User: This site sets two chemical demands at once. It has a run of greasy side chains that want to be buried, and around them are arginines whose positive charge needs an answer. How does an antibody satisfy both? The target is a CopG family transcriptional regulator from bacteria, and my starting point is an Fv.
Target sequence: MVDNRTRVLLILSQDALDRARVLAGRATTAFKLPVSLQIVLRALIEEGLKRDDHPALLANIESQAKAVRQSRRVARRAGSKRTTPRR
Starting heavy-chain and light-chain sequences: VH: QVQLVQSGPEVKKPGASVKVSCKASGYTSIDYEMSWVRQAPGQGLEWLGWINDNEDKTNYAQKFQGRVTMTTDTSTSTASMELRSLRSDDTAVYYCAREDLDYSVLVPGKPPDYDIPWGQGTLVTVSS VL: DIQMTQSPVSLSASVGDRVTITCRASQSIGVILNWYQQKPGRAPKLLIYYASYLATGGPSRFSGRGSETEFSLTISSLQPEDFATYYCQQTYTSTFTFGQGTKLEIK

The two are predicted to dock like this:
């Protein structure tokens, strides 16, 4: 079967990744089916997109976008030669 | 920590088929893609296709569509690639390579220890 | 299919040299590019994944850069064990493709 996909690189907080892995383990036990991290992440994205105009989702998106902008401002003001933030 | 051991060398006549197996051992994830790649003598690497048993999907390079079949046997942790209607220009070393798909997600500042293990290669010689 | 073009096809260099090998994609692949090292008679070995991340056990003198269509692999100070053939590979789409390879030889 031909798979018409493209790959993307996703960078998550350790907390988000750990919670997704916990969900995969719980789902595997509950459904008696192998549930991978990829399956969980796809399901979360698809469920989130069903509610793409929900105020809570839009607020979260705005909050994350603002946090990214603030990080860039702080790095520039410090005068450092840092190229990208890392944990 | 995953090790891939392939079946031994094969000598075939044109028109025949060959099946190369690849057995995984060590710790393995459930979500992986097994690719098959060949290399003719003195030539570069050529991808034939991949199989993902977890999603029950395969994808073959157009050049091999209709001539190749890739399968897995979960009970023996073995992937197989069958190439049919062999020609002399199918003479090559055939490799399996196993990509763990859970490494598509990174954490800032802590990239995982990641590798793609390859089998040792299987020489297939097609001569009349 | 996405074509991957490596440059140069072969290169002679001395131990201690800084070497850069390039790889160009026929269309954007984001950062979804691997670099492999292959020595004669051996299977390829992953060096770099996602264009810039060093694979397990890879020496720190190897680095990767690039995004979209233009990528490079740099060896900062060439060692005797680095004489090999290097391949880039895109896995951005479901149909994977390799570059034609760059053979790095001792001068």
């Amino acid at each position: 079967m031909v798979d018409n996909r493209t790959r993307v690189l996703l960078i998550l907080s350790q907390d988000a990744l750990d919670r997704a892995r916990v969900l995969a383990g719980r789902a595997t036990t509950a459904f008696k089916l192998p549930v991978s991290l990829q399956i969980v992440l796809r399901a979360l994205i698809e469920e989130g997109l069903k509610r793409d105009d929900h105020p809570a989702l839009l607020a979260n998106i705005e909050s994350q976008a603002k946090a990214v902008r603030q990080s860039r401002r702080v790095a520039r003001r410090a005068g450092s030669k840092r190229t990208t933030p890392r944990r | 920590q995953v090790q891939l051991v392939q079946s031994g060398p094969e000598v075939k006549k044109p028109g025949a088929s060959v099946k190369v197996s690849c057995k995984a051992s060590g710790y393995t994830s459930i979500d992986y893609e097994m690719s098959w790649v060949r290399q003719a003598p003195g030539q570069g690497l050529e991808w034939l296709g991949w199989i993902n048993d977890n999603e029950d999907k395969t994808n073959y390079a157009q050049k091999f569509q209709g001539r190749v079949t890739m399968t897995t046997d979960t009970s023996t942790s073995t992937a197989s690639m069958e190439l049919r209607s062999l020609r002399s220009d199918d003479t090559a070393v055939y490799y399996c390579a196993r990509e763990d798909l859970d490494y598509s997600v990174l954490v800032p500042g802590k990239p995982p220890d990641y590798d793609i293990p390859w089998g040792q290669g299987t020489l297939v010689t097609v001569s009349s | 299919d996405i074509q991957m073009t490596q440059s140069p096809v072969s290169l002679s260099a001395s131990v201690g040299d800084r070497v850069t090998i390039t790889c160009r994609a026929s269309q954007s692949i984001g950062v979804i590019l691997n670099w492999y090292q292959q020595k004669p008679g051996r299977a390829p070995k992953l060096l770099i994944y996602y264009a810039s991340y060093l694979a397990t056990g890879g020496p720190s003198r190897f680095s990767g850069r690039g995004s979209e269509t233009e990528f490079s692999l740099t060896i900062s100070s060439l060692q005797p064990e680095d004489f090999a053939t290097y391949y880039c590979q895109q896995t951005y789409t479901s149909t994977f493709t390799f570059g034609q390879g760059t053979k790095l030889e001792i001068k």

Model: Start with how the parts are shared out. In the model, heavy-chain CDR-H3 lays V105 and L106 along target L9, L10, L12 and L17, while heavy-chain E33 and E99 form salt bridges with target arginines R5 and R7. The light chain covers L9 and the stretch from D3 to V8. Numbering simply runs along each chain. Both the structures and the verdicts I give are computed; nobody has measured binding here.

User: Take heavy-chain D102 in CDR-H3, which only grazes target S36 and L37. Could D102→E weaken the interaction with the target?

Model: Unlikely; binding is predicted to stay similar, so the starting design remains the current lead. E102 makes only slight contact with R21 and L37. The replacement keeps the negative charge and adds a little length, which probably changes too little to matter here.

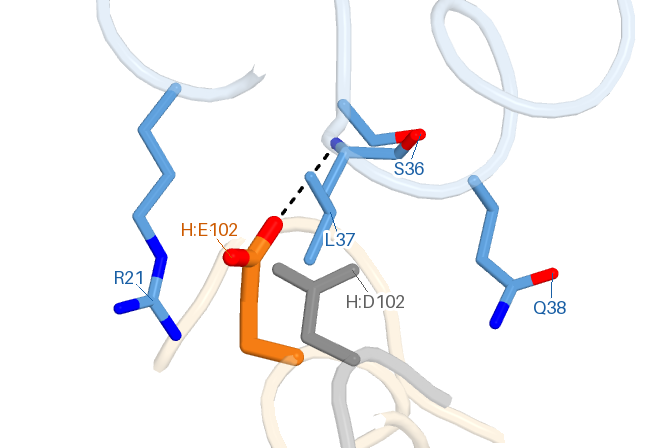
Heavy-chain D102→E near target R21, S36, L37 and Q38, with the old side chain in gray, the new one in orange and the target in blue. The close-ups each come from a single predicted structure, whose polar contacts are dashed; a bond that most other predictions lack is treated as absent in the text.

User: Heavy-chain N54, in CDR-H2, lies loosely near target P34, S36 and I39. Does N54→L leave the binding affinity intact?

Model: No, the predicted affinity increases, and L54 is carried forward in the new current lead. The leucine rests firmly against P34 and I39, and the backbone of heavy-chain D102 gains a hydrogen bond to R21. A likely reason is that a greasy side chain suits these greasy neighbors better than a polar asparagine.

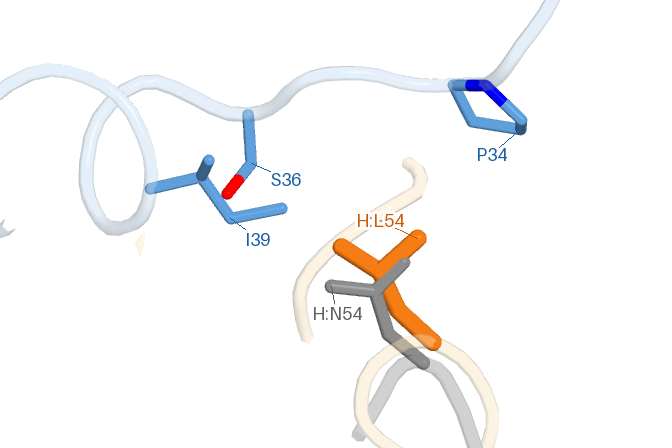
Heavy-chain N54→L beside target P34, S36 and I39.

User: Now a double mutant, E55→Y/L106→G, both in the heavy chain. E55 has a salt bridge with target R42. L106 covers L9 and shares backbone hydrogen bonds with L10 and L12. Should I expect binding to stay intact, or change?

Model: Change, for the worse, by prediction; the current lead stands. Y55 touches M1 and I39 and hydrogen-bonds to R42, but G106 has no lasting contact. Heavy-chain W50, S104 and V105 also lose contacts, although K57 gains a salt bridge with D3. Glycine has no side chain to cover L9, which may contribute, but the pair can't be separated.

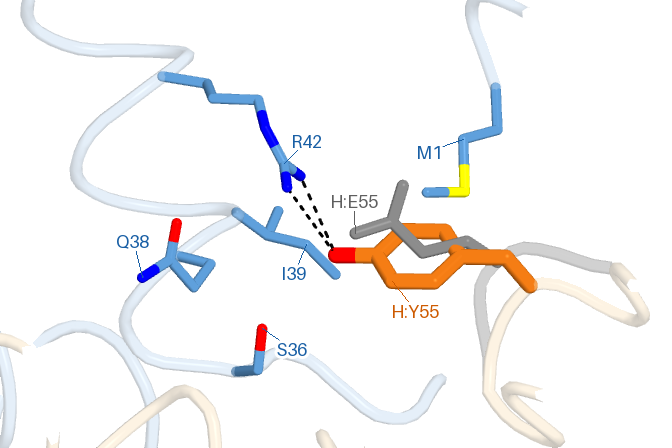
Heavy-chain E55→Y near target M1, S36, Q38, I39 and R42.

User: Then consider L106 by itself, with the same contacts to L9, L10 and L12. Classify heavy-chain L106→H as affinity-enhancing, affinity-reducing or neutral.

Model: Affinity-reducing, according to the prediction, so L106 stays. H106 loses its hold on the target altogether, even though heavy-chain D102 picks up a salt bridge with R21. Histidine is more polar than leucine and probably a poorer partner for the greasy strand.

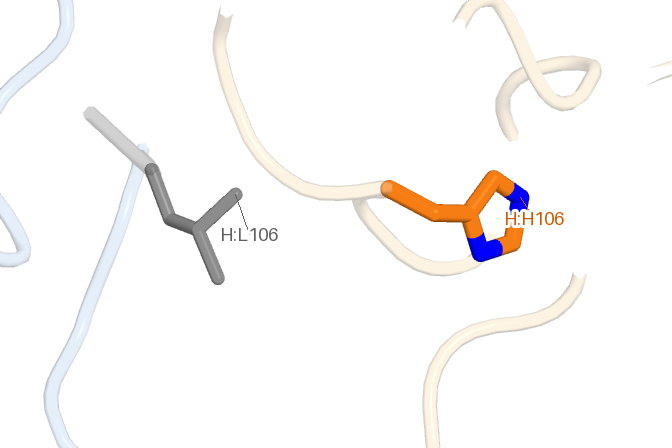
Heavy-chain L106→H, with the old binder laid onto the new pose and no target residue close enough to be drawn.

User: Over in CDR-H1, heavy-chain E33 forms salt bridges with target R5 and R7. How does E33→R look for binding?

Model: Poor; binding is predicted to deteriorate badly, and the current lead is unchanged. The model doesn't settle on a trustworthy arrangement for R33, so its new contacts can't be read. The likely problem is charge: a positive side chain replaces a negative one right where the target is positive.

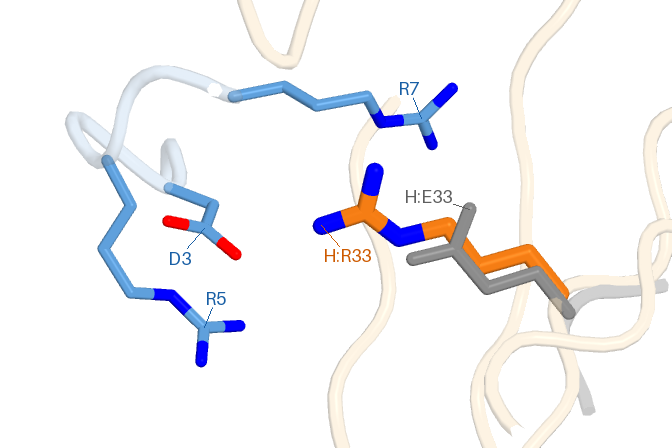
Heavy-chain E33→R near target D3, R5 and R7.

User: What about the same position in a heavy-chain pair, E33→P/V107→L? V107 sits in CDR-H3 against target Q14. Up, down or flat?

Model: Down, and far down, in the prediction; neither replacement is kept. Again the modelled placement is too uncertain to read contacts from. Proline can't supply the charge that E33 offers R5 and R7, which probably hurts, but nothing here shows what V107→L does by itself.

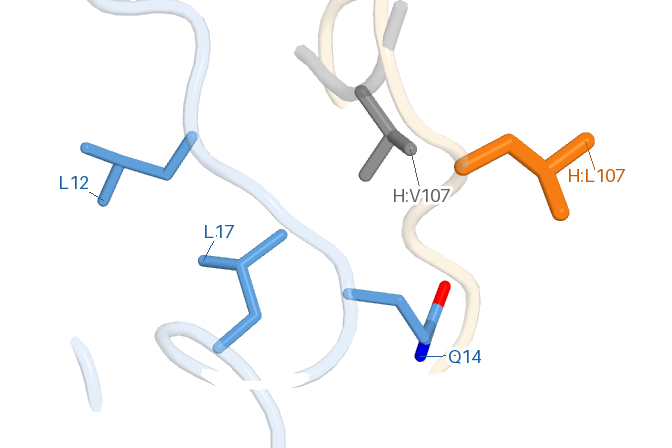
Heavy-chain V107→L near target L12, Q14 and L17.

User: Back to heavy-chain L106, still over L9 and bonded through its backbone to L10 and L12. Could L106→R weaken the interaction?

Model: Yes, the prediction is that it weakens it, and the current lead holds. Interestingly, R106 keeps those same contacts. What disappears is nearby: heavy-chain V105 no longer touches L10, and the D102 backbone loses its bond to R21. A charged side chain is probably a poor fit among leucines, even when it reaches them.

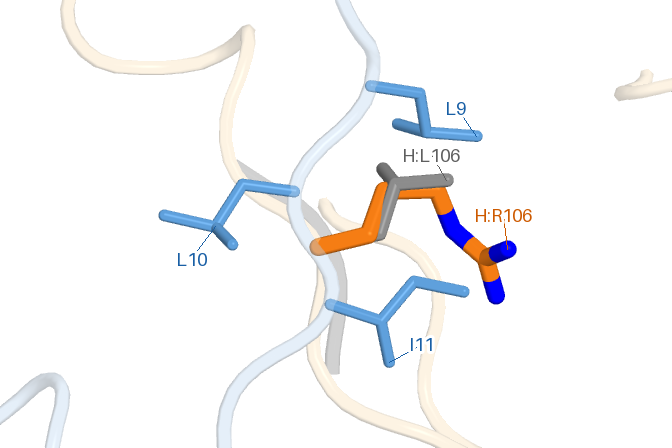
Heavy-chain L106→R near target L9, L10 and I11.

User: Next, heavy-chain L54→A/Y103→G. L54 rests on target P34 and I39, while Y103, in CDR-H3, has no steady contact. Does this pair leave the affinity intact?

Model: No, the predicted affinity drops, so L54 and Y103 both remain. Neither A54 nor G103 holds on to the target, and CDR-H3 loses V105's contact with L10 and D102's backbone bond to R21. Alanine is probably too short to replace leucine's greasy contact, though the share owed to Y103→G is unknown.

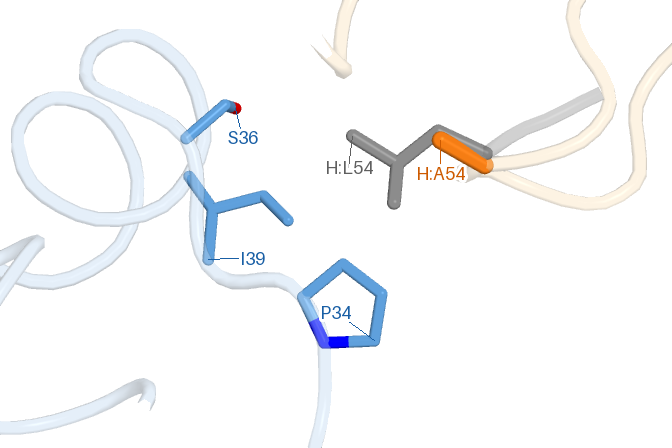
Heavy-chain L54→A beside target P34, S36 and I39.

User: Heavy-chain T58, also in CDR-H2, makes no steady contact. Should I expect T58→Y to leave binding intact, or change it?

Model: Change it, for the better, by prediction. Y58 joins L54 in the new current lead. Its side chain lies on M1 and hydrogen-bonds to the M1 backbone, while its own backbone bonds with M1 and D3. Heavy-chain K57 also gains a salt bridge with D3. The large aromatic ring, with its hydroxyl, can probably reach a target end that threonine is too small to use.

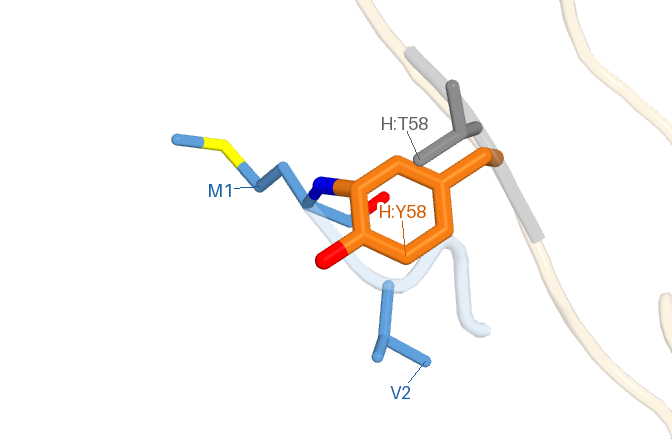
Heavy-chain T58→Y against target M1 and V2.

User: Try D102→E again, now joined to Y103→K, both in heavy-chain CDR-H3. In this lead the D102 backbone bonds to target R21, and Y103 touches nothing steadily. How would you classify the double mutant?

Model: Affinity-enhancing, by prediction, and both replacements go into the new current lead. E102 keeps the backbone bond to R21, and its side chain adds a hydrogen bond to the L37 backbone, perhaps because glutamate is longer. K103 still has no steady contact, so the contacts don't show what it adds. D102→E alone was flat in the starting design, but that was a different background, so the credit stays with the pair.

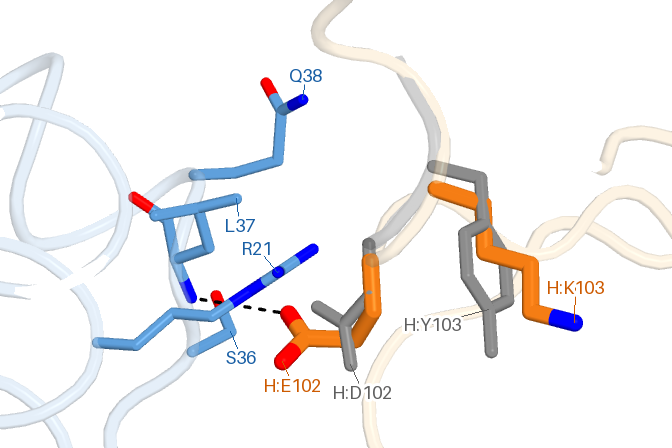
Heavy-chain D102→E/Y103→K near target R21, S36, L37 and Q38.

User: Heavy-chain L106 still covers target L9 and pairs through its backbone with L10 and L12. How does L106→A look?

Model: Poor; binding is predicted to deteriorate, and leucine stays in the current lead. A106 keeps the backbone bonds but no longer covers L9, and V105 loses touch with L10. Alanine is greasy but small, so lost coverage is the likely cause.

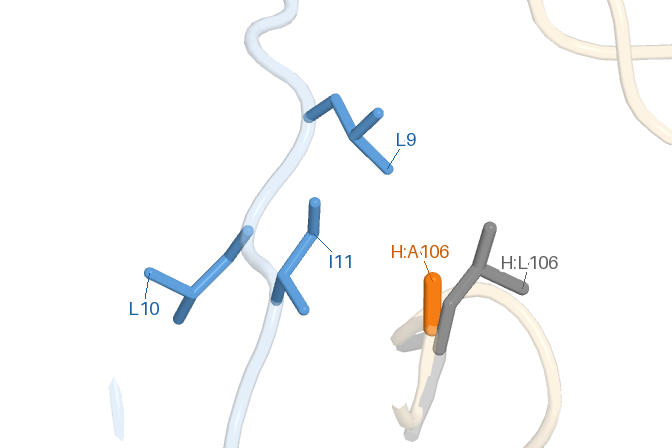
Heavy-chain L106→A near target L9, L10 and I11.

User: Now heavy-chain E99→M/V105→T, both in CDR-H3. E99 has a salt bridge with target R7, and V105 nestles among L10, L12 and L17. Up, down or flat?

Model: Down, by a large margin, in the prediction; the current lead keeps E99 and V105. The model gives no dependable placement for either new residue. Methionine has no charge to offer R7, and threonine is more polar than valine, so either could plausibly be at fault. The pair doesn't say which.

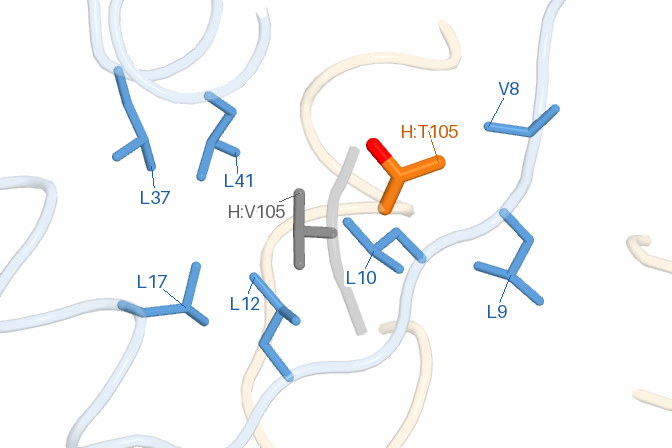
Heavy-chain V105→T among target V8, L9, L10, L12, L17, L37 and L41.

User: Consider one replacement in each chain: heavy-chain D56→E/light-chain T93→R. D56 bonds through its backbone with target M1, and T93, in CDR-L3, just grazes R5. Could this weaken the interaction?

Model: Unlikely; predicted binding stays about the same, and the current lead is kept without either change. E56 loses the backbone bond and only skims M1. R93 lies against T6 and hydrogen-bonds to it, and light-chain S94 gains a bond to the R5 backbone. Gains and losses may simply offset each other.

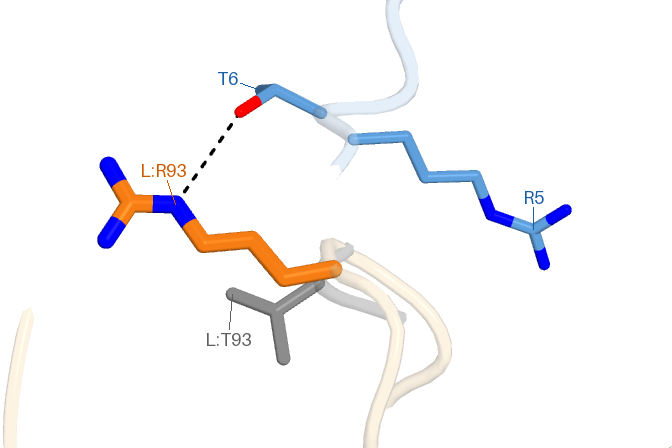
Light-chain T93→R near target R5 and T6.

User: In CDR-H1, heavy-chain D31 hydrogen-bonds to target S36 and lies against it. Does D31→T leave the affinity intact?

Model: No, the predicted affinity drops sharply, so D31 stays in the current lead. T31 still touches S36 but loses the hydrogen bond, and the E102 backbone loses its bond to R21. Threonine is shorter on hydrogen-bonding groups and has no charge, which may matter, though these contacts hardly explain so large a fall.

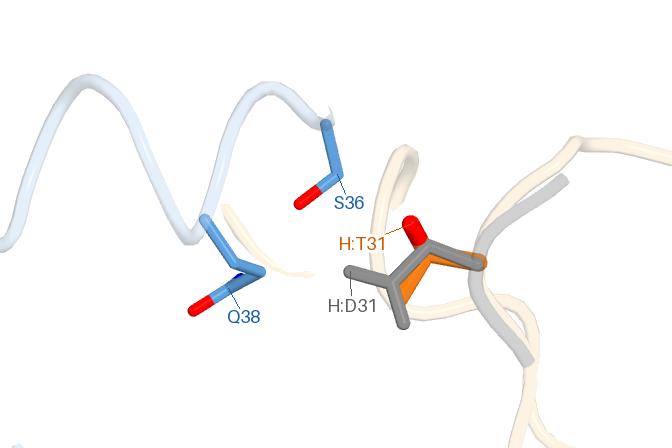
Heavy-chain D31→T near target S36 and Q38.

User: Light-chain Y92 rests on target T6 and pairs through its backbone with R7, next to T93, which grazes R5. Should I expect Y92→D/T93→V to leave binding intact, or change it?

Model: Change it, much for the worse, by prediction; neither is adopted. D92 keeps the backbone pairing but gives up T6, and V93 only brushes R5 and T6. New hydrogen bonds from heavy-chain N59 and L101 and light-chain T91 don't make up for it. Losing the broad tyrosine ring is a likely factor, but the two replacements aren't separated.

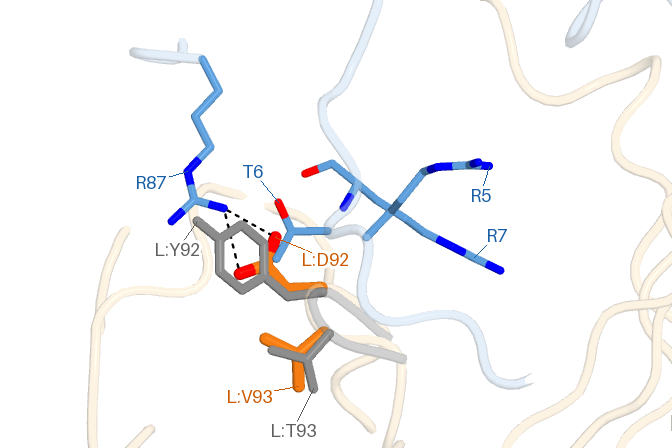
Light-chain Y92→D/T93→V near target R5, T6, R7 and R87.

User: And light-chain T93→Q alone, at that same spot grazing target R5: enhancing, reducing or neutral?

Model: Neutral, by prediction, so the current lead keeps T93. Q93 grazes R5 much as threonine does. One uncharged polar side chain for another probably changes little at so loose a contact.

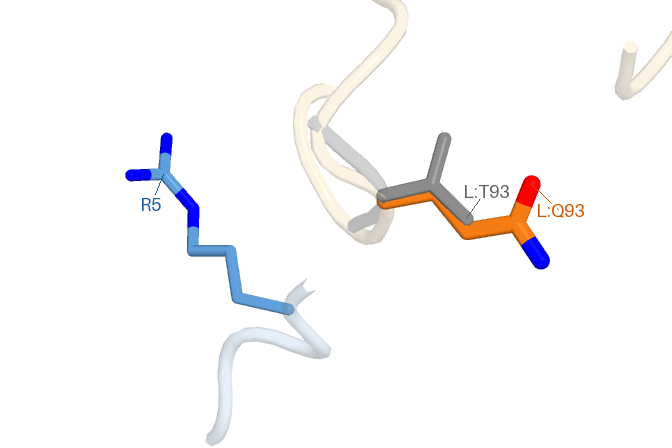
Light-chain T93→Q near target R5.

User: Which design does that leave in front, and what does this target want from a binder?

Model: The best design is the start with heavy-chain N54→L, T58→Y and D102→E/Y103→K. It is predicted to bind far better than the start, though its modelled interface earns only moderate confidence.
Final heavy-chain and light-chain sequences: VH: QVQLVQSGPEVKKPGASVKVSCKASGYTSIDYEMSWVRQAPGQGLEWLGWINDLEDKYNYAQKFQGRVTMTTDTSTSTASMELRSLRSDDTAVYYCAREDLEKSVLVPGKPPDYDIPWGQGTLVTVSS VL: DIQMTQSPVSLSASVGDRVTITCRASQSIGVILNWYQQKPGRAPKLLIYYASYLATGGPSRFSGRGSETEFSLTISSLQPEDFATYYCQQTYTSTFTFGQGTKLEIK

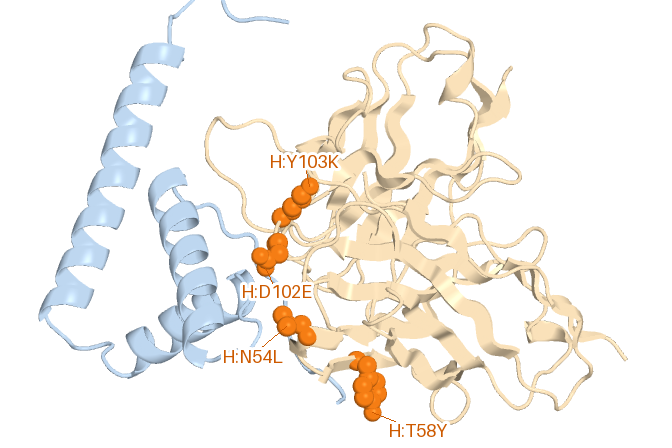
The whole final complex, with the target in pale blue, the binder in pale orange and the side chains that differ from the start as orange spheres.

The predictions favor a greasy core ringed by matching charge. At heavy-chain 106, keep leucine over target L9: histidine, arginine and alanine each look worse alone, and glycine does in a pair. Heavy-chain 54 also favors leucine, against P34 and I39; asparagine is weaker, and alanine did poorly alongside another change.

Facing R5 and R7, keep a negative charge at heavy-chain 33 and avoid arginine above all; proline also failed, but in a pair. Heavy-chain E99 and V105 are best left together, since changing both is costly and the blame is unassigned. Heavy-chain 31 favors aspartate beside S36, not threonine.

At the target's M1 end, heavy-chain 58 favors a large aromatic tyrosine. Glutamate at 102 is worth pairing with lysine at 103, without assuming that either works alone. In the light chain, Y92 looks worth keeping, though its loss was tested only with a neighbor's. Position 93 seems forgiving of glutamine, and of arginine when paired with heavy-chain D56→E, so it offers little predicted gain.